# Design review: a minibinder for an Acidobacteriota DUF4375 protein

The target was a DUF4375 domain-containing protein from Acidobacteriota, possibly just one domain of it.

Target sequence: MSEKYEDAQLILKLYDLRREEVMRKARNWYFAEFNPESVQDVFSILMGEKSAYLRMVMTYWDMAASLVNNGAIDPKMFADSNGEQIGVFLKLEPFIEDMRRAFDAPNYLENLERCIKSMPDAEDTLARARERFKKFRALREEAMKKAAGESQ

Starting binder sequence: SDEELAKLIVKILVKIIKRAKKKGGDRAVNIAVNLYLYAILFGAPDGPTEDDVLDTEDLVLDIIDNSSPEDLIDALDDAMEDFLDEYFGGN

Nothing was measured in the laboratory: all structures and effects on binding are a model's predictions.

## Leucine 59 to glutamate

Leu59, in the binder's third helix, had no lasting contact with the target. With glutamate there, predicted binding was stronger, and this design became the baseline.

Glu59 made no lasting contact either. Elsewhere, binder Asn30 gained hydrogen bonds to target Asn35 and the Glu33 backbone, while binder Asp85 lost its salt bridges to target Arg19 and Arg27. These mixed, indirect shifts did not clearly explain the gain.

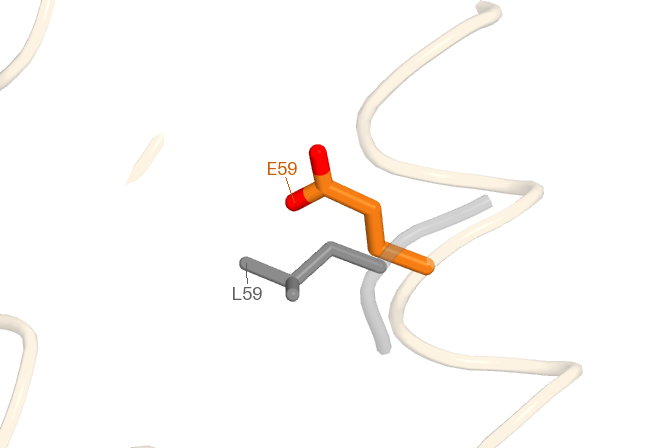
Leucine 59 to glutamate, with the old side chain gray and the new one orange; target residues, blue in close-ups, are too distant to appear. These views use one predicted model apiece and draw its polar contacts as dashes; some don't hold up in repeat predictions, and the text doesn't count them.

## Glutamate 81 to arginine

In the binder's fourth helix, Glu81 formed a salt bridge with target Arg24 and hydrogen-bonded through its backbone to target Asn28. Reversing its charge left predicted binding about the same, and the baseline stood.

Arg81 lay against target Arg24 despite their like charges. The original salt bridge probably contributed little, as is common for ion pairs that compete with water.

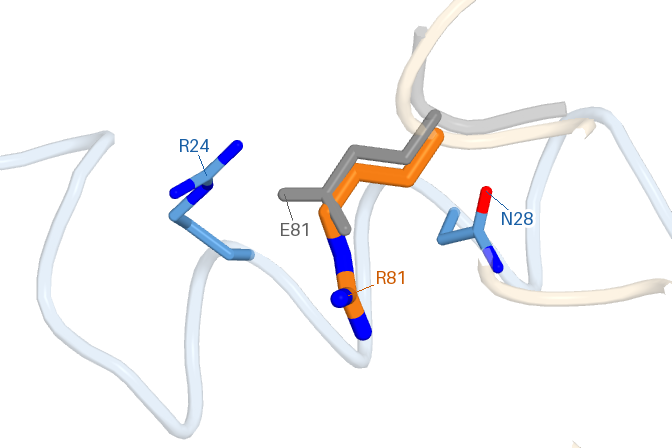
Glutamate 81 to arginine, with target Arg24 and Asn28.

## Isoleucine 31 to arginine

Ile31, in the binder's second helix, rested against target Ala32 and Glu33. Arginine weakened predicted binding and was not kept.

Arg31 formed a salt bridge with target Glu33 but gave up the Ala32 contact, and binder Arg27 lost its own bridge to Glu33. The new arginine seemed to displace an existing partner while sacrificing nonpolar packing.

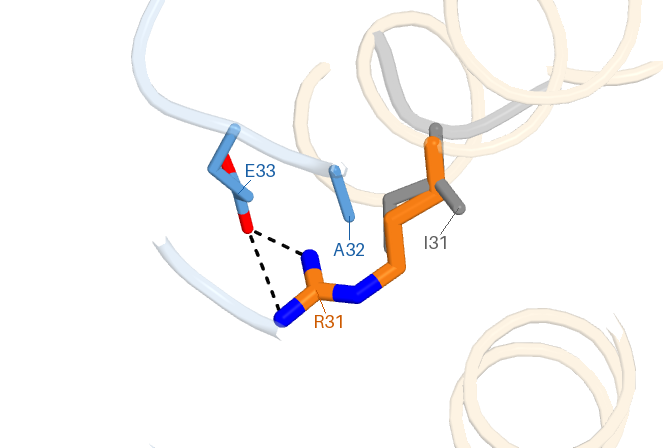
Isoleucine 31 to arginine, with target Ala32 and Glu33.

## Arginine 27 to lysine

One turn earlier in that helix, binder Arg27 lay against target Glu33 and paired with its charge. Predicted binding was weaker with lysine, so arginine stayed.

Lys27 still touched Glu33 but formed no salt bridge, and it sat near the target's positive Lys50. Binder Asn30 also lost some hydrogen bonding. Positive charge alone was apparently insufficient; arginine's longer reach and broad guanidinium group may have suited the glutamate better.

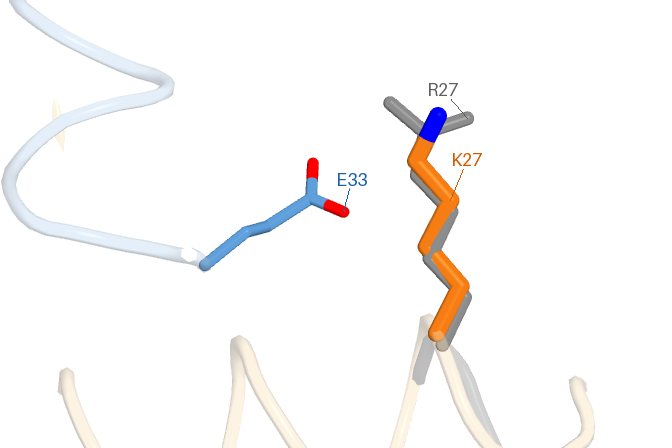
Arginine 27 to lysine, with target Glu33.

## Phenylalanine 88 to leucine

Phe88, in the binder's fourth helix, contacted target Phe31, Gly83 and Glu84. Leucine made little difference to predicted binding and was not adopted.

Leu88 lost the ring's packing, although its backbone hydrogen-bonded to that of target Gly83, and binder Glu81 settled against target Arg24. Either these contacts compensated, or the ring had contributed little.

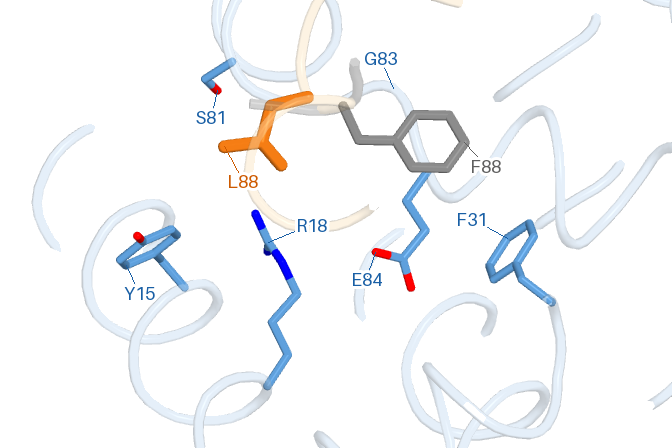
Phenylalanine 88 to leucine, with target residues including Phe31, Gly83 and Glu84.

## Aspartate 77 to asparagine

Binder Asp77, also in the fourth helix, hydrogen-bonded through its backbone to target Asn28 and sat near the negative charge of target Glu33. The edit strengthened predicted binding, and Asn77 joined Glu59 in the baseline.

Asn77 used its side chain to hydrogen-bond to Asn28. Asparagine is nearly the same size as aspartate but neutral, so the gain plausibly came from relieving repulsion with Glu33 while providing a polar contact.

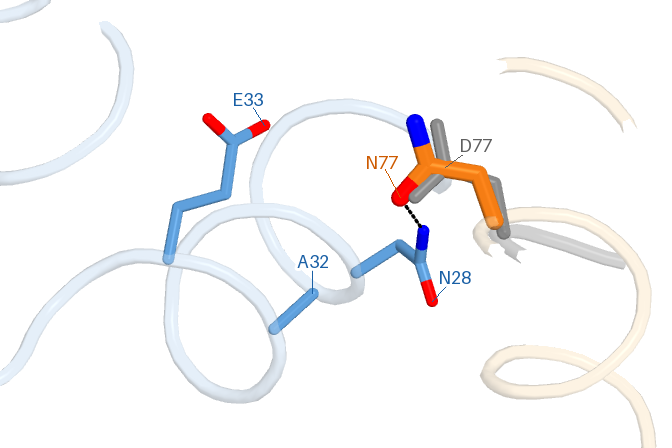
Aspartate 77 to asparagine, with target Asn28, Ala32 and Glu33.

## Glycine 90 to serine

Gly90, in the binder's C-terminal tail, only grazed target Tyr15. Predicted binding was essentially unchanged with serine, and the baseline kept glycine.

Ser90 brushed target Tyr15, Arg18, Arg27 and Glu84. These contacts were probably too slight to matter.

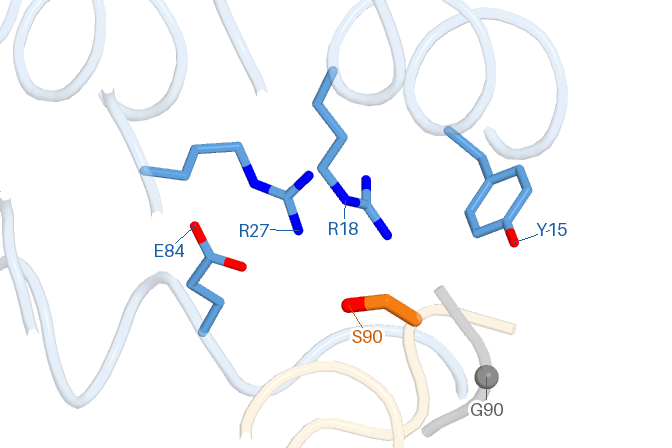
Glycine 90 to serine, with the old binder overlaid on the new pose beside target Tyr15, Arg18, Arg27 and Glu84.

## Valine 53 to leucine

Val53, in the binder's third helix, did not consistently touch the target. The leucine design was predicted to bind about as well as the baseline and was set aside.

Leu53 found no steady partner on the target either, so the extra carbon presumably had little bearing on the interface.

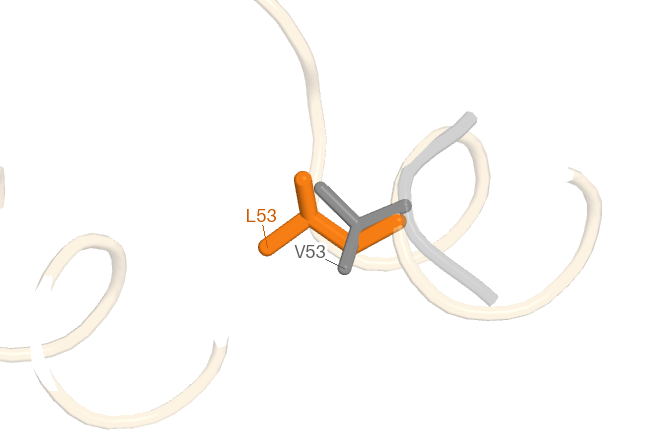
Valine 53 to leucine, with no target residue near enough to show.

## Leucine 37 to methionine

From the binder's second helix, Leu37 nestled against target Phe136, Leu139 and Arg140. Methionine gave weaker predicted binding, and leucine was retained.

Met37 touched only Phe136. Binder Asn34 and Tyr38 lost their own contacts with that ring, and Tyr38 lost its hydrogen bond to the target's Phe31 backbone. Despite some new packing elsewhere, the flexible, unbranched methionine appeared to fit this hydrophobic patch less well than leucine.

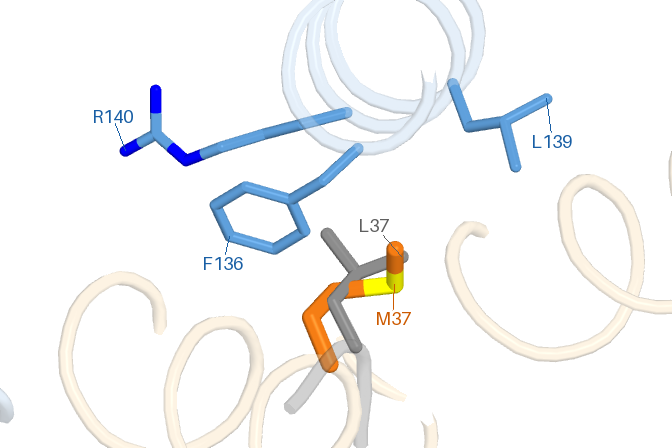
Leucine 37 to methionine, with target Phe136, Leu139 and Arg140.

## Asparagine 34 to valine

Asn34, in the binder's second helix, lay against target Ala32 and Phe136 and hydrogen-bonded to target Asn35, Arg140 and the Ala32 backbone. Predicted binding was far weaker with valine, and the edit was dropped.

Val34 kept the packing but could not make those hydrogen bonds. Neighboring binder Asn30 also lost its bonds to target Glu33, Asn35 and Arg140. A nonpolar side chain branching close to the backbone may have crowded this polar junction, and valine is also a relatively poor helix former.

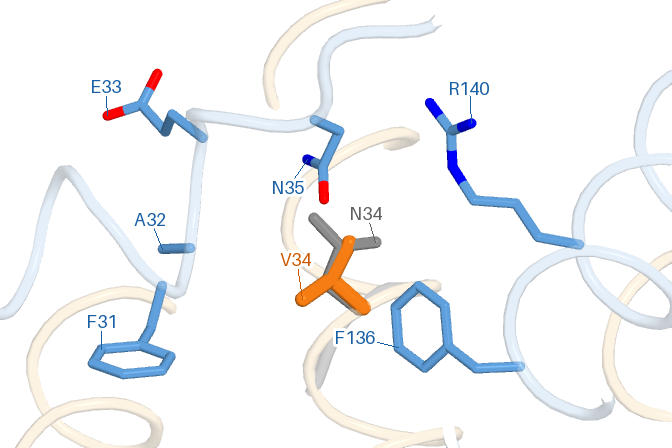
Asparagine 34 to valine, with target residues including Ala32, Asn35, Phe136 and Arg140.

## Alanine 44 to serine

Ala44, in the loop after the binder's second helix, made only glancing contact with target Arg132. With serine, predicted binding held roughly level, so alanine remained.

The Ser44 backbone hydrogen-bonded to Arg132, and binder Leu41 gained contact with target Leu139. Arg132 already bonded to the backbones of binder Leu41 and Pro45, so another partner may have added little.

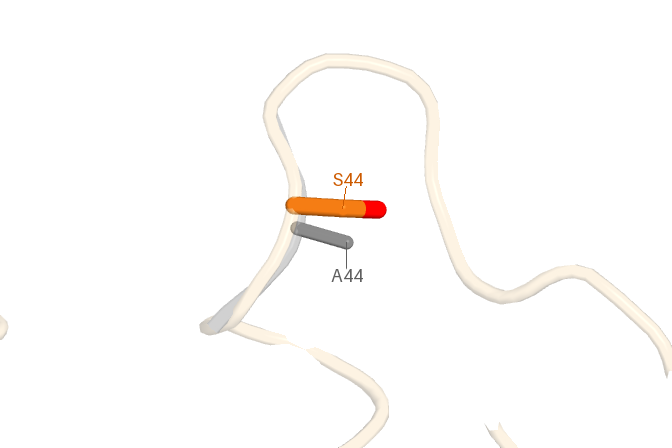
Alanine 44 to serine, with no target residue drawn.

## Asparagine 34 to tyrosine

This design placed an aromatic ring where binder Asn34 had linked target Ala32, Asn35 and Arg140 beside Phe136. It was predicted to bind far more weakly, and the baseline was unchanged.

Tyr34 pressed against target Phe31, Ala32 and Phe136 without hydrogen bonds. Binder Asn30 lost its bonds to target Glu33 and Asn35, and binder Val33 lost contact with target Met144. As with valine, poorly placed bulk was a likely cause, outweighing the added packing.

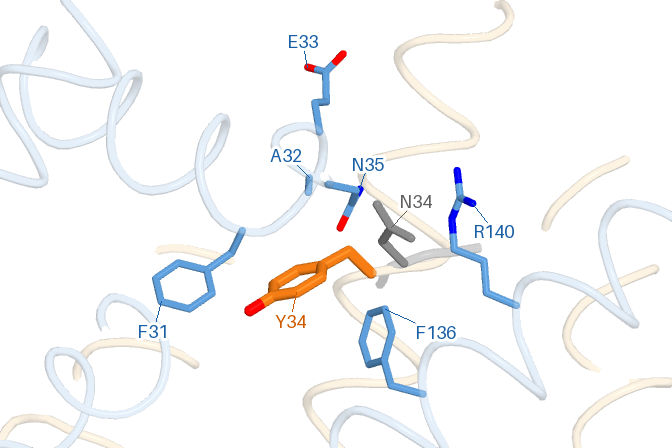
Asparagine 34 to tyrosine, with target residues including Phe31, Ala32 and Phe136.

## Asparagine 34 to serine

Here a hydroxyl replaced the amide through which binder Asn34 bonded to target Ala32, Asn35 and Arg140. Predicted binding stayed about the same, and serine was not carried forward.

Ser34 kept the bonds to Asn35 and the Ala32 backbone but no longer reached Arg140 or Phe136. Binder Ile31 gained contact with target Ala32. A small polar residue apparently fitted well enough without reproducing every interaction.

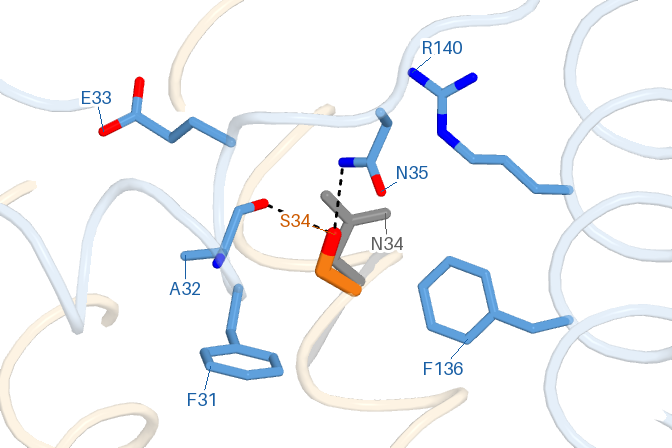
Asparagine 34 to serine, with target residues including Ala32, Asn35 and Arg140.

## Asparagine 34 to alanine

Alanine left binder position 34 with a methyl group in place of the side chain that bonded to target Ala32, Asn35 and Arg140. There was no appreciable change in predicted binding, and the baseline kept asparagine.

Ala34 touched only Ala32. Binder Asn30 lost its bonds to target Glu33 and Asn35, while binder Ile31, Tyr38 and Leu41 gained packing. Since alanine also lacked asparagine's hydrogen bonds, their loss alone could not explain the valine and tyrosine results. Size and shape were the likelier constraint.

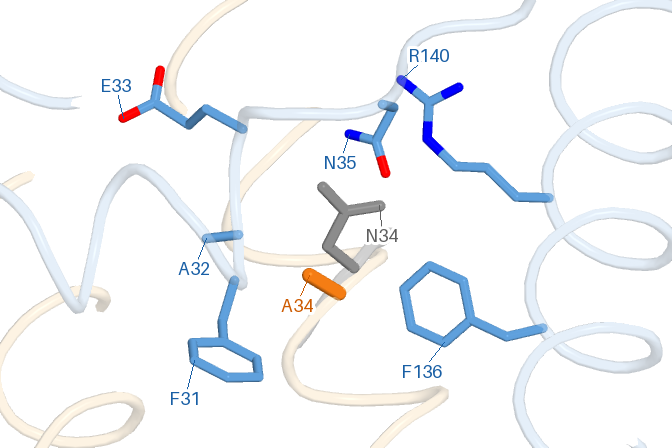
Asparagine 34 to alanine, with target residues including Ala32, Glu33 and Asn35.

## Lysine 7 to glutamate

Lys7, in the binder's first helix, had no stable partner on the target. Predicted binding was similar after the charge reversal, which was not kept.

Glu7 likewise made no steady contact, suggesting that charge here mattered little. Binder Met80 lost contact with target Asn28 at no evident cost.

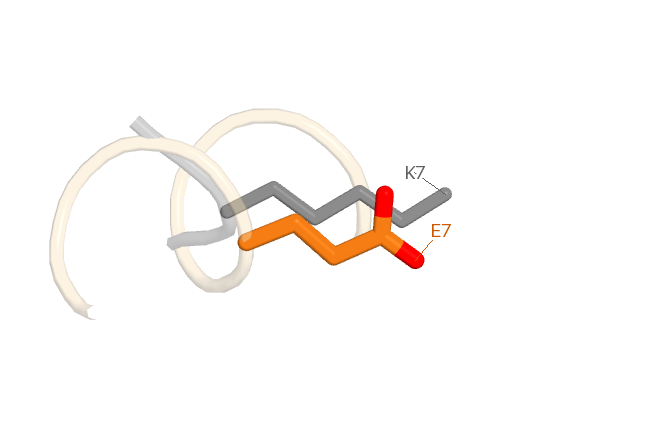
Lysine 7 to glutamate, with no target residue close enough to appear.

## Phenylalanine 88 to tyrosine

This edit added a hydroxyl to binder Phe88, whose ring lay against target Phe31, Gly83 and Glu84. Predicted binding remained comparable, and phenylalanine stayed.

Tyr88 kept the same partners, and its hydroxyl gained no hydrogen bond to the target. Together with the leucine design, this suggested a position tolerant of different large, mostly nonpolar side chains.

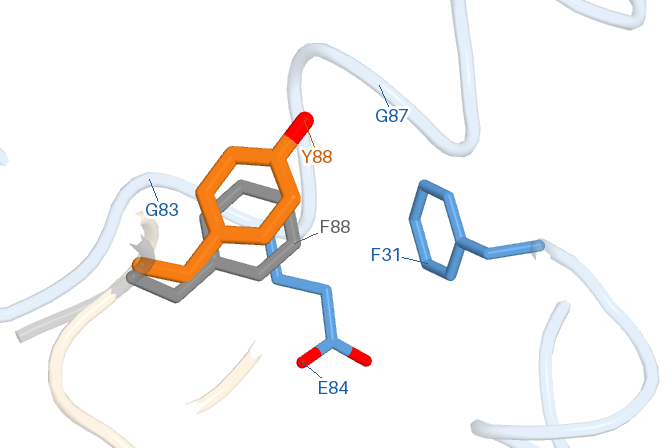
Phenylalanine 88 to tyrosine, with target Phe31, Gly83, Glu84 and Gly87.

## The final design and what the predictions favored

The best design combined leucine 59 to glutamate with aspartate 77 to asparagine. Its predicted binding was far stronger than the starting binder's, and its interface was modelled with confidence.

Final binder sequence: SDEELAKLIVKILVKIIKRAKKKGGDRAVNIAVNLYLYAILFGAPDGPTEDDVLDTEDEVLDIIDNSSPEDLIDALNDAMEDFLDEYFGGN

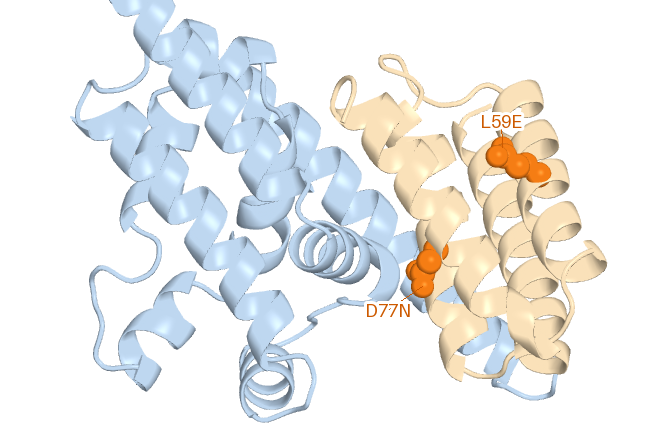
The final complex, with the target pale blue, the binder pale orange, and binder Glu59 and Asn77 as orange spheres.

Hydrophobic side chains carried much of the modelled interface. Binder Ile9, Val10, Leu13, Val14 and Ile17 lined the target helix from Leu139 to Ala147. Binder Val33, Leu37, Tyr38, Leu41 and Phe42 gathered around target Phe136 and its neighbors, while binder Met80, Leu84 and Phe88 covered the region of target Phe31 and Ala32. Of these binder positions, only 37 and 88 were edited: the former preferred leucine to methionine, and the latter accepted phenylalanine, leucine or tyrosine.

Near target Glu33, the predictions favored a binder with arginine at 27, isoleucine at 31 and neutral asparagine at 77. They also favored glutamate at 59, for unclear reasons, and asparagine or a small residue such as serine or alanine at 34. The choices they argued against were lysine at 27, a competing arginine at 31, negative charge at 77 and, above all, branched valine or bulky tyrosine at 34.